The site on this target, a HicB-like antitoxin from Secundilactobacillus, poses a mixed chemical problem. Valines and phenylalanines on its strands, a proline-rich loop and a short helix offer nonpolar surface, while an arginine and a glutamate set opposite charges among them. The binder, an antibody Fv, has to cover the former and accommodate the latter. Nothing here is measured in a lab: the structures and the effect of every change are computed.

Target sequence: MQRVVYPAIFDPTAVINHIQVTVPDVPSVKVLGTNNADAVSKASDAIGKALAKTTEVPVPSAPFELTVEAGQSINFIVLDLDEYRESAN

Starting design, the first current lead: VH: EVQLQQSGAELARPGASVKLSCKASGYTSTRQLMQWVKQRPGQGLEWIGAIKPATGLTRYIQNFKGKATLTADKSSSTAYMQLSSLASEDSAVYYCARSDPRSFGMAMVYWGQGTSVTVSS VL: DIVMTQSPASLSMAIGEKVTIRCITSTDVQGILNWYQQKPGEPPKLLISEFNERQPGVPSRFSSSGYGTDFVFTIENMLSEDVADYYCLQHGSTPPTFGGGTKLEIK

A model of the two together, with the target as the first chain:
């Protein structure tokens, strides 16, 4: 099991009725959830798919390295990367 | 295997400065934080600060702002901590520590052996 | 300013007993809290990382639980080699902060 943890920025102000999630250490990841649980699930899936084909993964940022605007929050996304590598063709 | 080799013990007079080093070897990355921890004799652990060698970004706990200055030399994989205006309360063992590039967290997996600093009049 | 309250400060336990150590954070750190063991003359050793994940090679008698602000570290069936100082450390809020530590001794 290759467990990864990444900070994600949750922004409920960017898109009406949605929570926009960006992951600074995985810039290709940008998802919209309809609530916190959905946002976490979609972000986790997007991170897993983005990193499934890589042999080395980005080093996660510490909270103090991130710029967080008013209304935004940091949530830590944990996932088992091996699950995405097993389902990759 | 990651190894952190710290510089040798320091004996200093009050008011002086010392510069401690921590050389990383093995599988490492300049994007990983190097963290620093203080421990006075018979006392608990105290987080001092961290530096990201790739960017030079630093963070210090309030008590160490103005006391500690963190720098890094990417070409030699060495991080430094300068302690200024030394006083008796600065007598301690100082550790450097780093996360495992394969563990993908911020937890301090690898630790240096510690550098003892003694401030005596 | 993050306040970390680690309790108890010291604990004497007999071999085979259950050890419980608690850390309370003043702010929500989610799952980003770690547990370290330190024996005399040695640097600290990471036992449990973020989201209560036990490190490879750490015996299963060590565990932790908690999320947010209230965290518990447990040693089932204490052994003599478990005599050490124990520390929690949070990384979920800036700046990272150690708990005050717990000295564990054999009764």
């Amino acid at each position: 099991m290759q467990r990864v943890v990444y900070p994600a920025i949750f922004d409920p102000t960017a898109v009406i009725n949605h929570i926009q999630v960006t992951v600074p250490d995985v810039p290709s990841v940008k998802v919209l959830g309809t609530n916190n649980a959905d946002a976490v699930s979609k972000a986790s899936d997007a991170i897993g798919k983005a990193l499934a084909k890589t042999t080395e993964v980005p080093v996660p940022s510490a909270p103090f390295e991130l710029t967080v605007e008013a209304g935004q929050s940091i949530n830590f996304i944990v996932l088992d990367l091996d699950e995405y590598r097993e389902s990759a063709n | 295997e990651v190894q952190l080799q710290q510089s040798g013990a320091e004996l200093a007079r009050p008011g002086a400065s010392v510069k401690l080093s921590c050389k990383a070897s093995g599988y490492t990355s300049t994007r990983q934080l190097m963290q620093w921890v203080k421990q006075r004799p018979g006392q608990g652990l105290e987080w001092i600060g961290a530096i990201k060698p790739a960017t030079g970004l630093t963070r210090y706990i309030q008590n160490f702002k103005g006391k500690a200055t963190l720098t890094a030399d990417k070409s030699s994989s060495t991080a430094y901590m300068q302690l200024s205006s030394l006083a008796s309360e600065d007598s301690a063992v100082y550790y450097c520590a780093r996360s495992d590039p394969r563990s993908f967290g911020m937890a301090m997996v690898y630790w240096g052996q510690g550098t003892s600093v003694t401030v005596s009049s | 300013d993050i306040v970390m309250t680690q309790s108890p400060a010291s604990l004497s336990m007999a071999i085979g007993e259950k050890v419980t150590i608690r850390c309370i954070t003043s702010t929500d750190v989610q799952g980003i809290l770690n547990w370290y063991q330190q024996k005399p003359g040695e640097p600290p050793k990471l036992l449990i990382s973020e989201f209560n994940e036990r490190q490879p090679g750490v015996p299963s008698r060590f565990s932790s639980s908690g999320y947010g602000t209230d965290f518990v570290f447990t040693i089932e069936n204490m052994l003599s080699e478990d005599v050490a100082d124990y520390y929690c450390l949070q990384h979920g809020s800036t700046p990272p902060t150690f708990g005050g530590g717990t000295k564990l001794e054999i009764k």

HC and LC mark the binder's heavy and light chains, each numbered sequentially.

## Trial 1: HC F104I + LC F51A

HC F104, in CDR-H3, packs against target Q2, V4 and V57, and LC F51, in CDR-L2, covers target V5, F76 and V78. Replacing both is predicted to diminish binding sharply. The pose shifts, HC I104 settles on target V5 and F76, and LC A51 has no steady contact. Alanine is probably too small to cover that nonpolar patch.

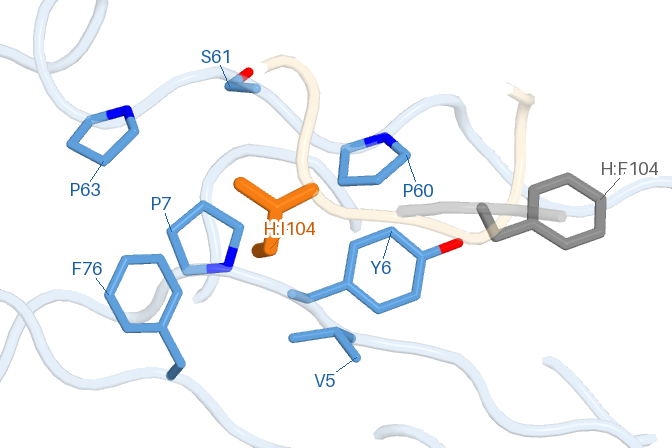
HC F104I near target V5, P60 and F76, with the old binder overlaid on the new pose, the old side chain gray, the new one orange and the target blue. Each close-up shows one of several predicted models, with close polar atoms joined by dashes; the text counts only contacts that most of the models share.

## Trial 2: HC G105Y + LC F51I

HC G105 only grazes target P60, while LC F51 covers its strand patch. Predicted binding is reduced. HC Y105 finds no lasting partner. LC I51 packs on target R3 and V78 and gains a backbone hydrogen bond to R3, but gives up V5 and F76, suggesting that isoleucine cannot span what the ring does.

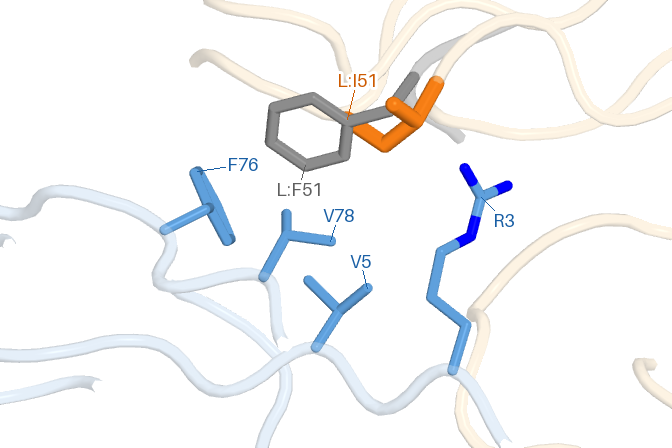
LC F51I with target R3, V5, F76 and V78.

## Trial 3: HC S103Y + LC F51I + LC E53Y

HC S103 brushes target R3, LC E53 forms a salt bridge with it, and LC F51 lies on the strands. The variant is expected to be a weaker binder. HC Y103 reaches target Q2, and LC Y53 packs on M1 and R3 and hydrogen-bonds to the M1 backbone. These gains apparently fail to offset the lost salt bridge and the disengagement of LC I51.

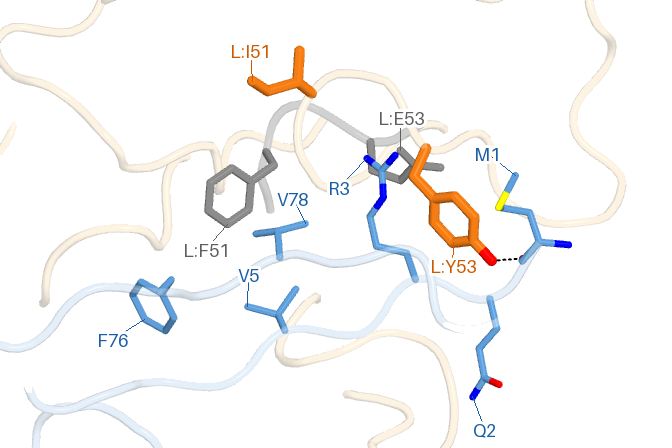
LC E53Y + F51I with target M1, R3, V5, F76 and V78.

## Trial 4: HC R31K + Q32L

In CDR-H1, R31 makes faint contact with target V59, and Q32 packs against it. The pair is predicted to boost binding and becomes the current lead. Both new side chains pack on V59, although HC Y27 loses a hydrogen bond to target E56. Leucine and the aliphatic stem of lysine plausibly make a better nonpolar surround for a valine.

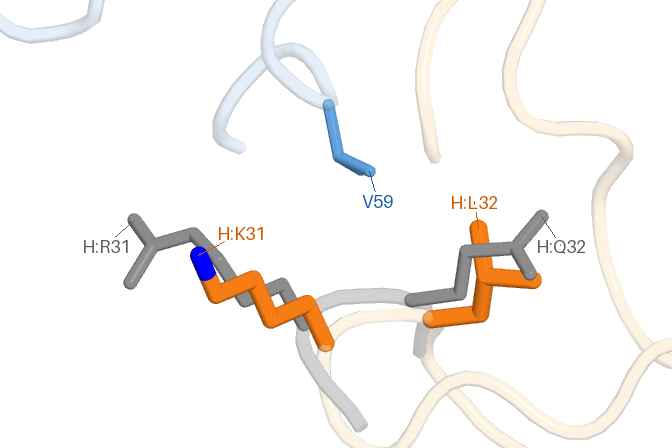
HC R31K + Q32L beside target V59.

## Trial 5: HC K52Y + R59L + G105D

In CDR-H2, K52 forms a salt bridge with target E65, and R59 packs on target F64. HC G105 sits lightly against target P60. Predicted binding is greatly reduced. The complex cannot be modelled with confidence, so the new contacts are unknown. Removing two positive charges and adding a negative one may be a poor match for the glutamate.

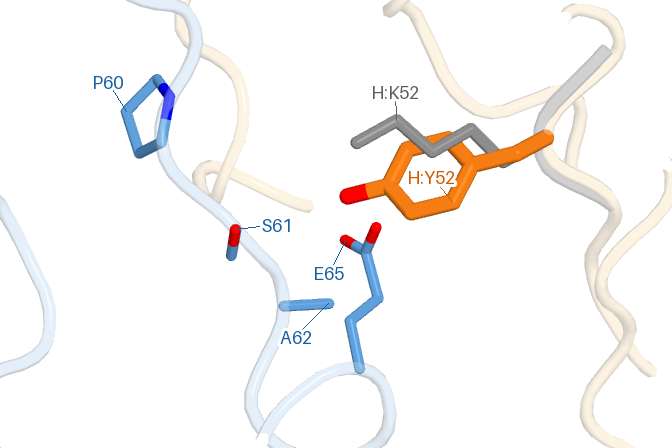
HC K52Y near target A62 and E65, with the variant overlaid on the current lead's pose.

## Trial 6: HC L33F + F104S + G105A

HC L33 touches target F64, HC F104 now rests on target V5, P60 and F76, and HC G105 skims P60. This combination is expected to be a stronger binder and takes over as the current lead. HC F33 spans target A62, F64 and E65, and HC A105 adds packing on A62, while HC S104 keeps only marginal contact. Fuller coverage of the helix and adjoining loop may outweigh the ring lost at HC 104.

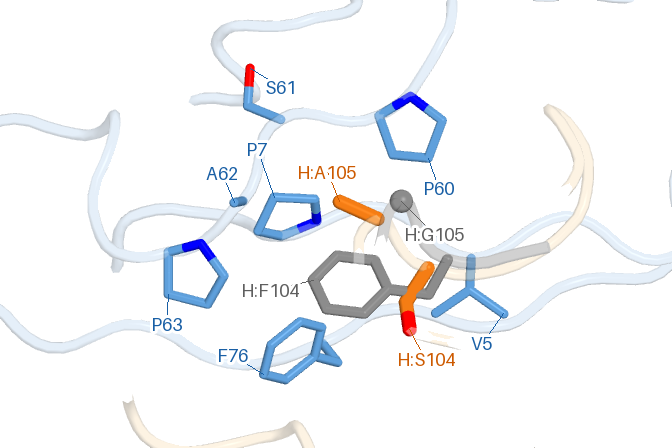
HC F104S + G105A with target V5, P60, A62 and F76.

## Trial 7: HC A105T + LC G92N

HC A105 packs on target A62, and LC G92, in CDR-L3, lies at the fringe of target P63 and F76. These substitutions are predicted to diminish binding substantially. HC T105 leaves A62, LC N92 gains nothing, and HC M106 moves off target F64 onto P60 and F76. A branched residue may fit poorly where alanine sits, though the asparagine could also be responsible.

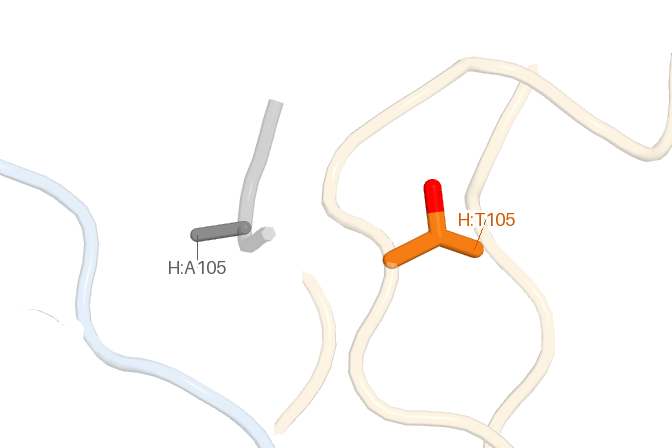
HC A105T, with the old binder overlaid on the new pose and no target residue close enough to draw.

## Trial 8: HC R102E + HC S104F + LC T94V

HC R102 lies along target Q2, V4 and V57, HC S104 grazes V5 and P60, and LC T94 packs on F64. The result is expected to be a much weaker binder. HC F104 covers target V5, P60, P63 and F76, and LC V94 adds P63, but HC E102 only brushes R3. Losing the arginine's packing is a possible cause, and the added nonpolar contact does not rescue the variant.

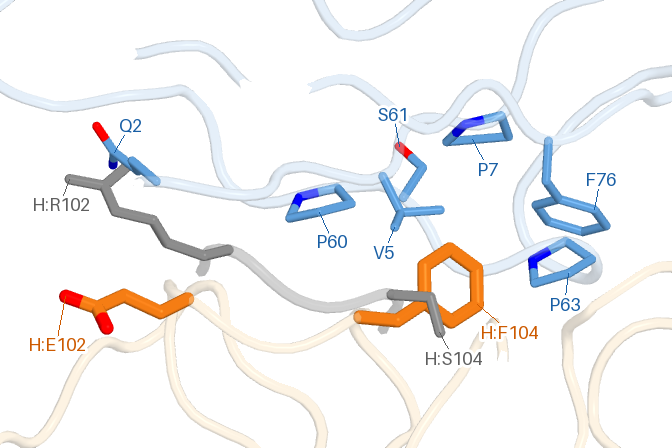
HC R102E + S104F with target Q2, V5, P60, P63 and F76.

## Trial 9: LC E50P + F51S

LC E50 makes a backbone hydrogen bond with target R3, and LC F51 here packs on F76 and V78. Predicted binding is reduced. LC P50 takes over target V5, F76 and V78 as LC S51 withdraws, while HC L32 loses V59 and HC L57 loses F64. Covering the patch from the neighboring position may come at the expense of the heavy chain's fit.

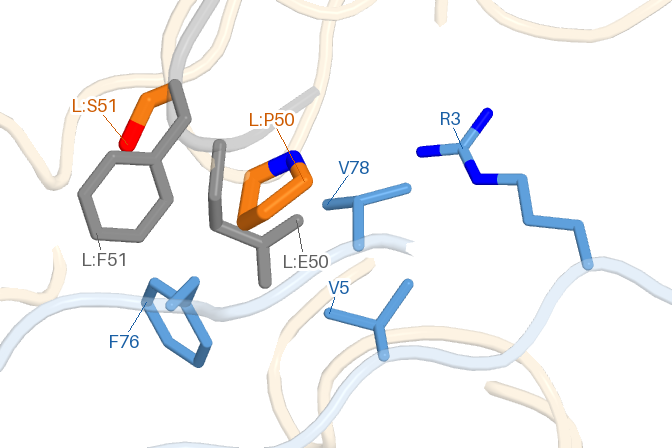
LC E50P + F51S near target R3, V5, F76 and V78, with the old binder overlaid on the new pose.

## Trial 10: HC S103Y + LC E53D

HC S103 is in slight contact with target V5 and P60, and LC E53 pairs with target R3. Predicted binding is improved, making this the current lead. HC Y103 remains peripheral, LC D53 preserves the salt bridge, and LC E50 trades its hydrogen bond with R3 for packing on V5. Such modest changes do not explain the gain or show which substitution supplies it.

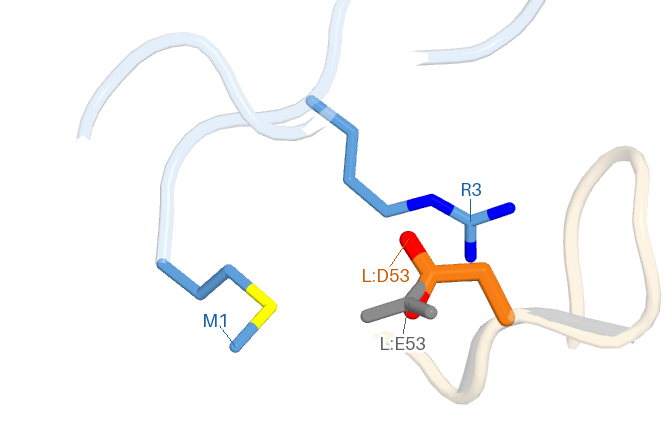
LC E53D with target M1 and R3.

## Trial 11: HC F33L + HC S104F + LC D53E

All three substitutions restore starting residues. HC F33 covers target A62, F64 and E65, HC S104 grazes V5 and F76, and LC D53 pairs with R3. Together the reversions are predicted to diminish binding. The salt bridge survives and HC F104 packs on target V5, P63 and F76, but HC L33 reaches only F64. Thinner coverage of the helix is a likely cost.

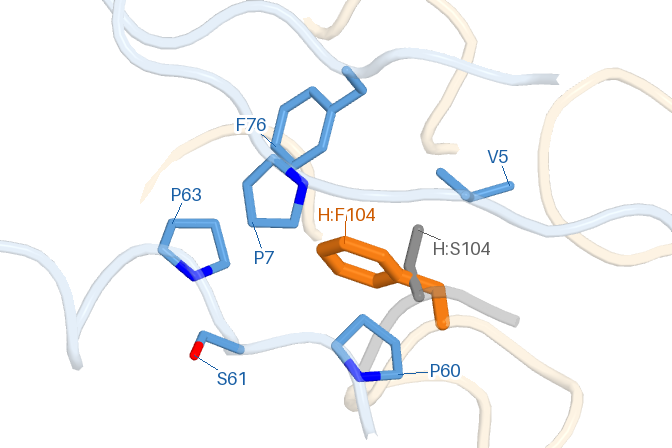
HC S104F with target V5, P60, P63 and F76.

## Trial 12: HC F33H + LC F51I

HC F33 sits on the target's helix, and LC F51 on its strand patch. Predicted binding is severely reduced. HC H33 retains only target E65 and LC I51 only V78, while LC E50 gains a salt bridge to R3. A smaller, polar ring and a branched aliphatic side chain probably leave too much of both nonpolar surfaces uncovered.

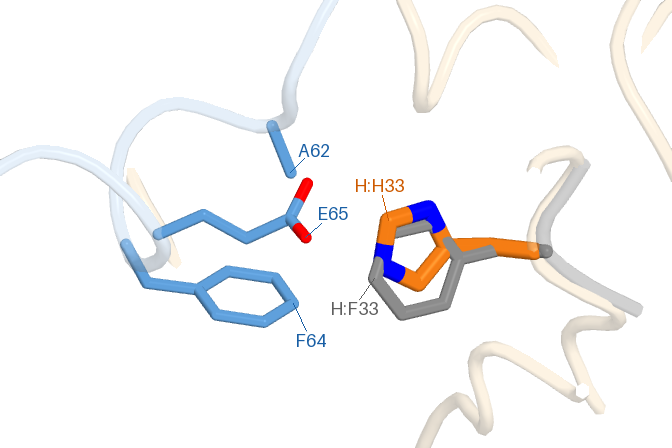
HC F33H with target A62, F64 and E65.

## Trial 13: HC R102N + LC D53E

HC R102 packs on target Q2, and LC D53 pairs with target R3. Predicted binding is essentially unchanged, so the current lead stays. HC N102 hydrogen-bonds to the R3 backbone, and LC E53 keeps the salt bridge. Unless the two effects cancel, HC 102 needs no positive charge and LC 53 accepts either acid.

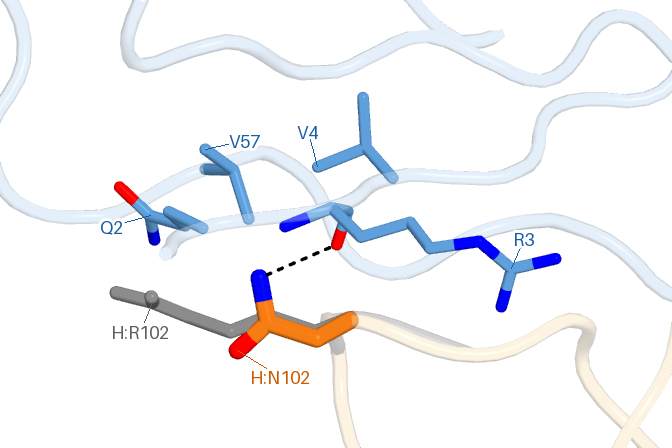
HC R102N with target Q2, R3, V4 and V57.

## Trial 14: HC L32I + LC E50M

HC L32 packs on target V59, and LC E50 on target V5. This variant is expected to be a far weaker binder. LC M50 still contacts V5, but HC I32 nearly loses V59, and HC R102 leaves Q2. Isoleucine's branching near the backbone may spoil the fit, though removing an acid near target R3 could matter too.

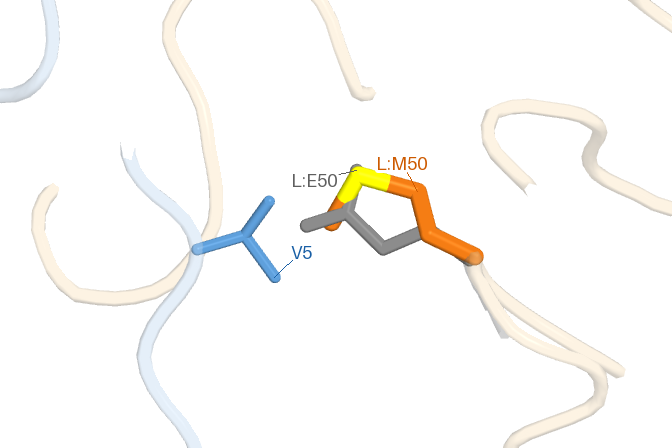
LC E50M beside target V5.

## Trial 15: HC F33L + LC D53E

HC F33 spans target A62, F64 and E65, and LC D53 pairs with R3. Reverting both is predicted to diminish binding greatly. HC L33 holds only F64, HC K31 loses target V59, and the salt bridge persists. Since LC D53E is tolerated in trial 13, losing the ring is the likelier cause. Trial 11 differs only by having HC F104 and suffers less, so serine there is not necessarily an asset.

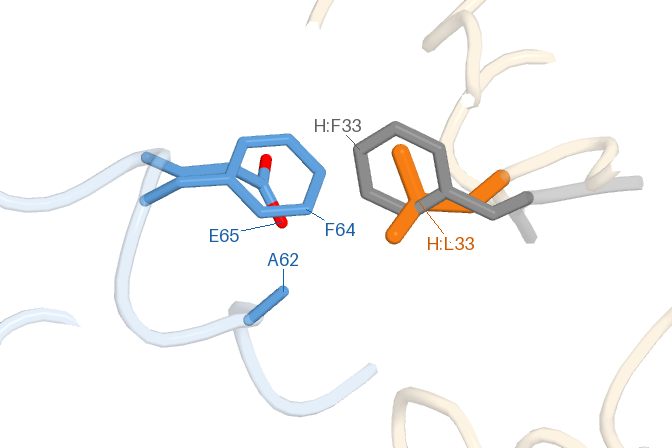
HC F33L with target A62, F64 and E65.

## What the target wants

The best design is the one from trial 10, which is expected to be a much stronger binder than the start and has a confidently modelled interface. It carries HC R31K + Q32L + L33F + S103Y + F104S + G105A and LC E53D.

Final design: VH: EVQLQQSGAELARPGASVKLSCKASGYTSTKLFMQWVKQRPGQGLEWIGAIKPATGLTRYIQNFKGKATLTADKSSSTAYMQLSSLASEDSAVYYCARSDPRYSAMAMVYWGQGTSVTVSS VL: DIVMTQSPASLSMAIGEKVTIRCITSTDVQGILNWYQQKPGEPPKLLISEFNDRQPGVPSRFSSSGYGTDFVFTIENMLSEDVADYYCLQHGSTPPTFGGGTKLEIK

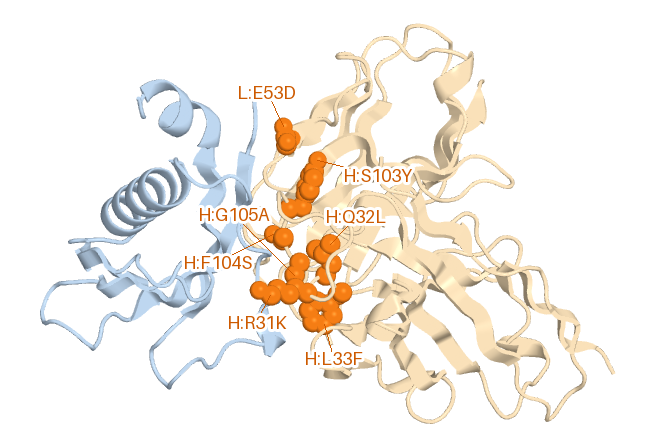
The final complex, with the target pale blue, the binder pale orange and side chains that differ from the start shown as orange spheres.

The predictions favor phenylalanine on two surfaces: HC F33 over target A62, F64 and E65, and LC F51 over target V5, F76 and V78. They also favor HC K31 and L32 around target V59, and a small alanine at HC 105 against target A62. Charges are matched at either side, with an acid at LC 53 for target R3 and HC K52 for target E65. HC L57, R59 and M106 and LC T94 surround target F64, while LC Q30 hydrogen-bonds to the backbone of target I74 and F76.

Variants predicted to bind less well warn against shrinking either phenylalanine, removing either salt bridge, placing isoleucine at HC 32 or going larger than alanine at HC 105. Because every trial combines substitutions, these preferences are inferred from patterns across variants, and none is established singly.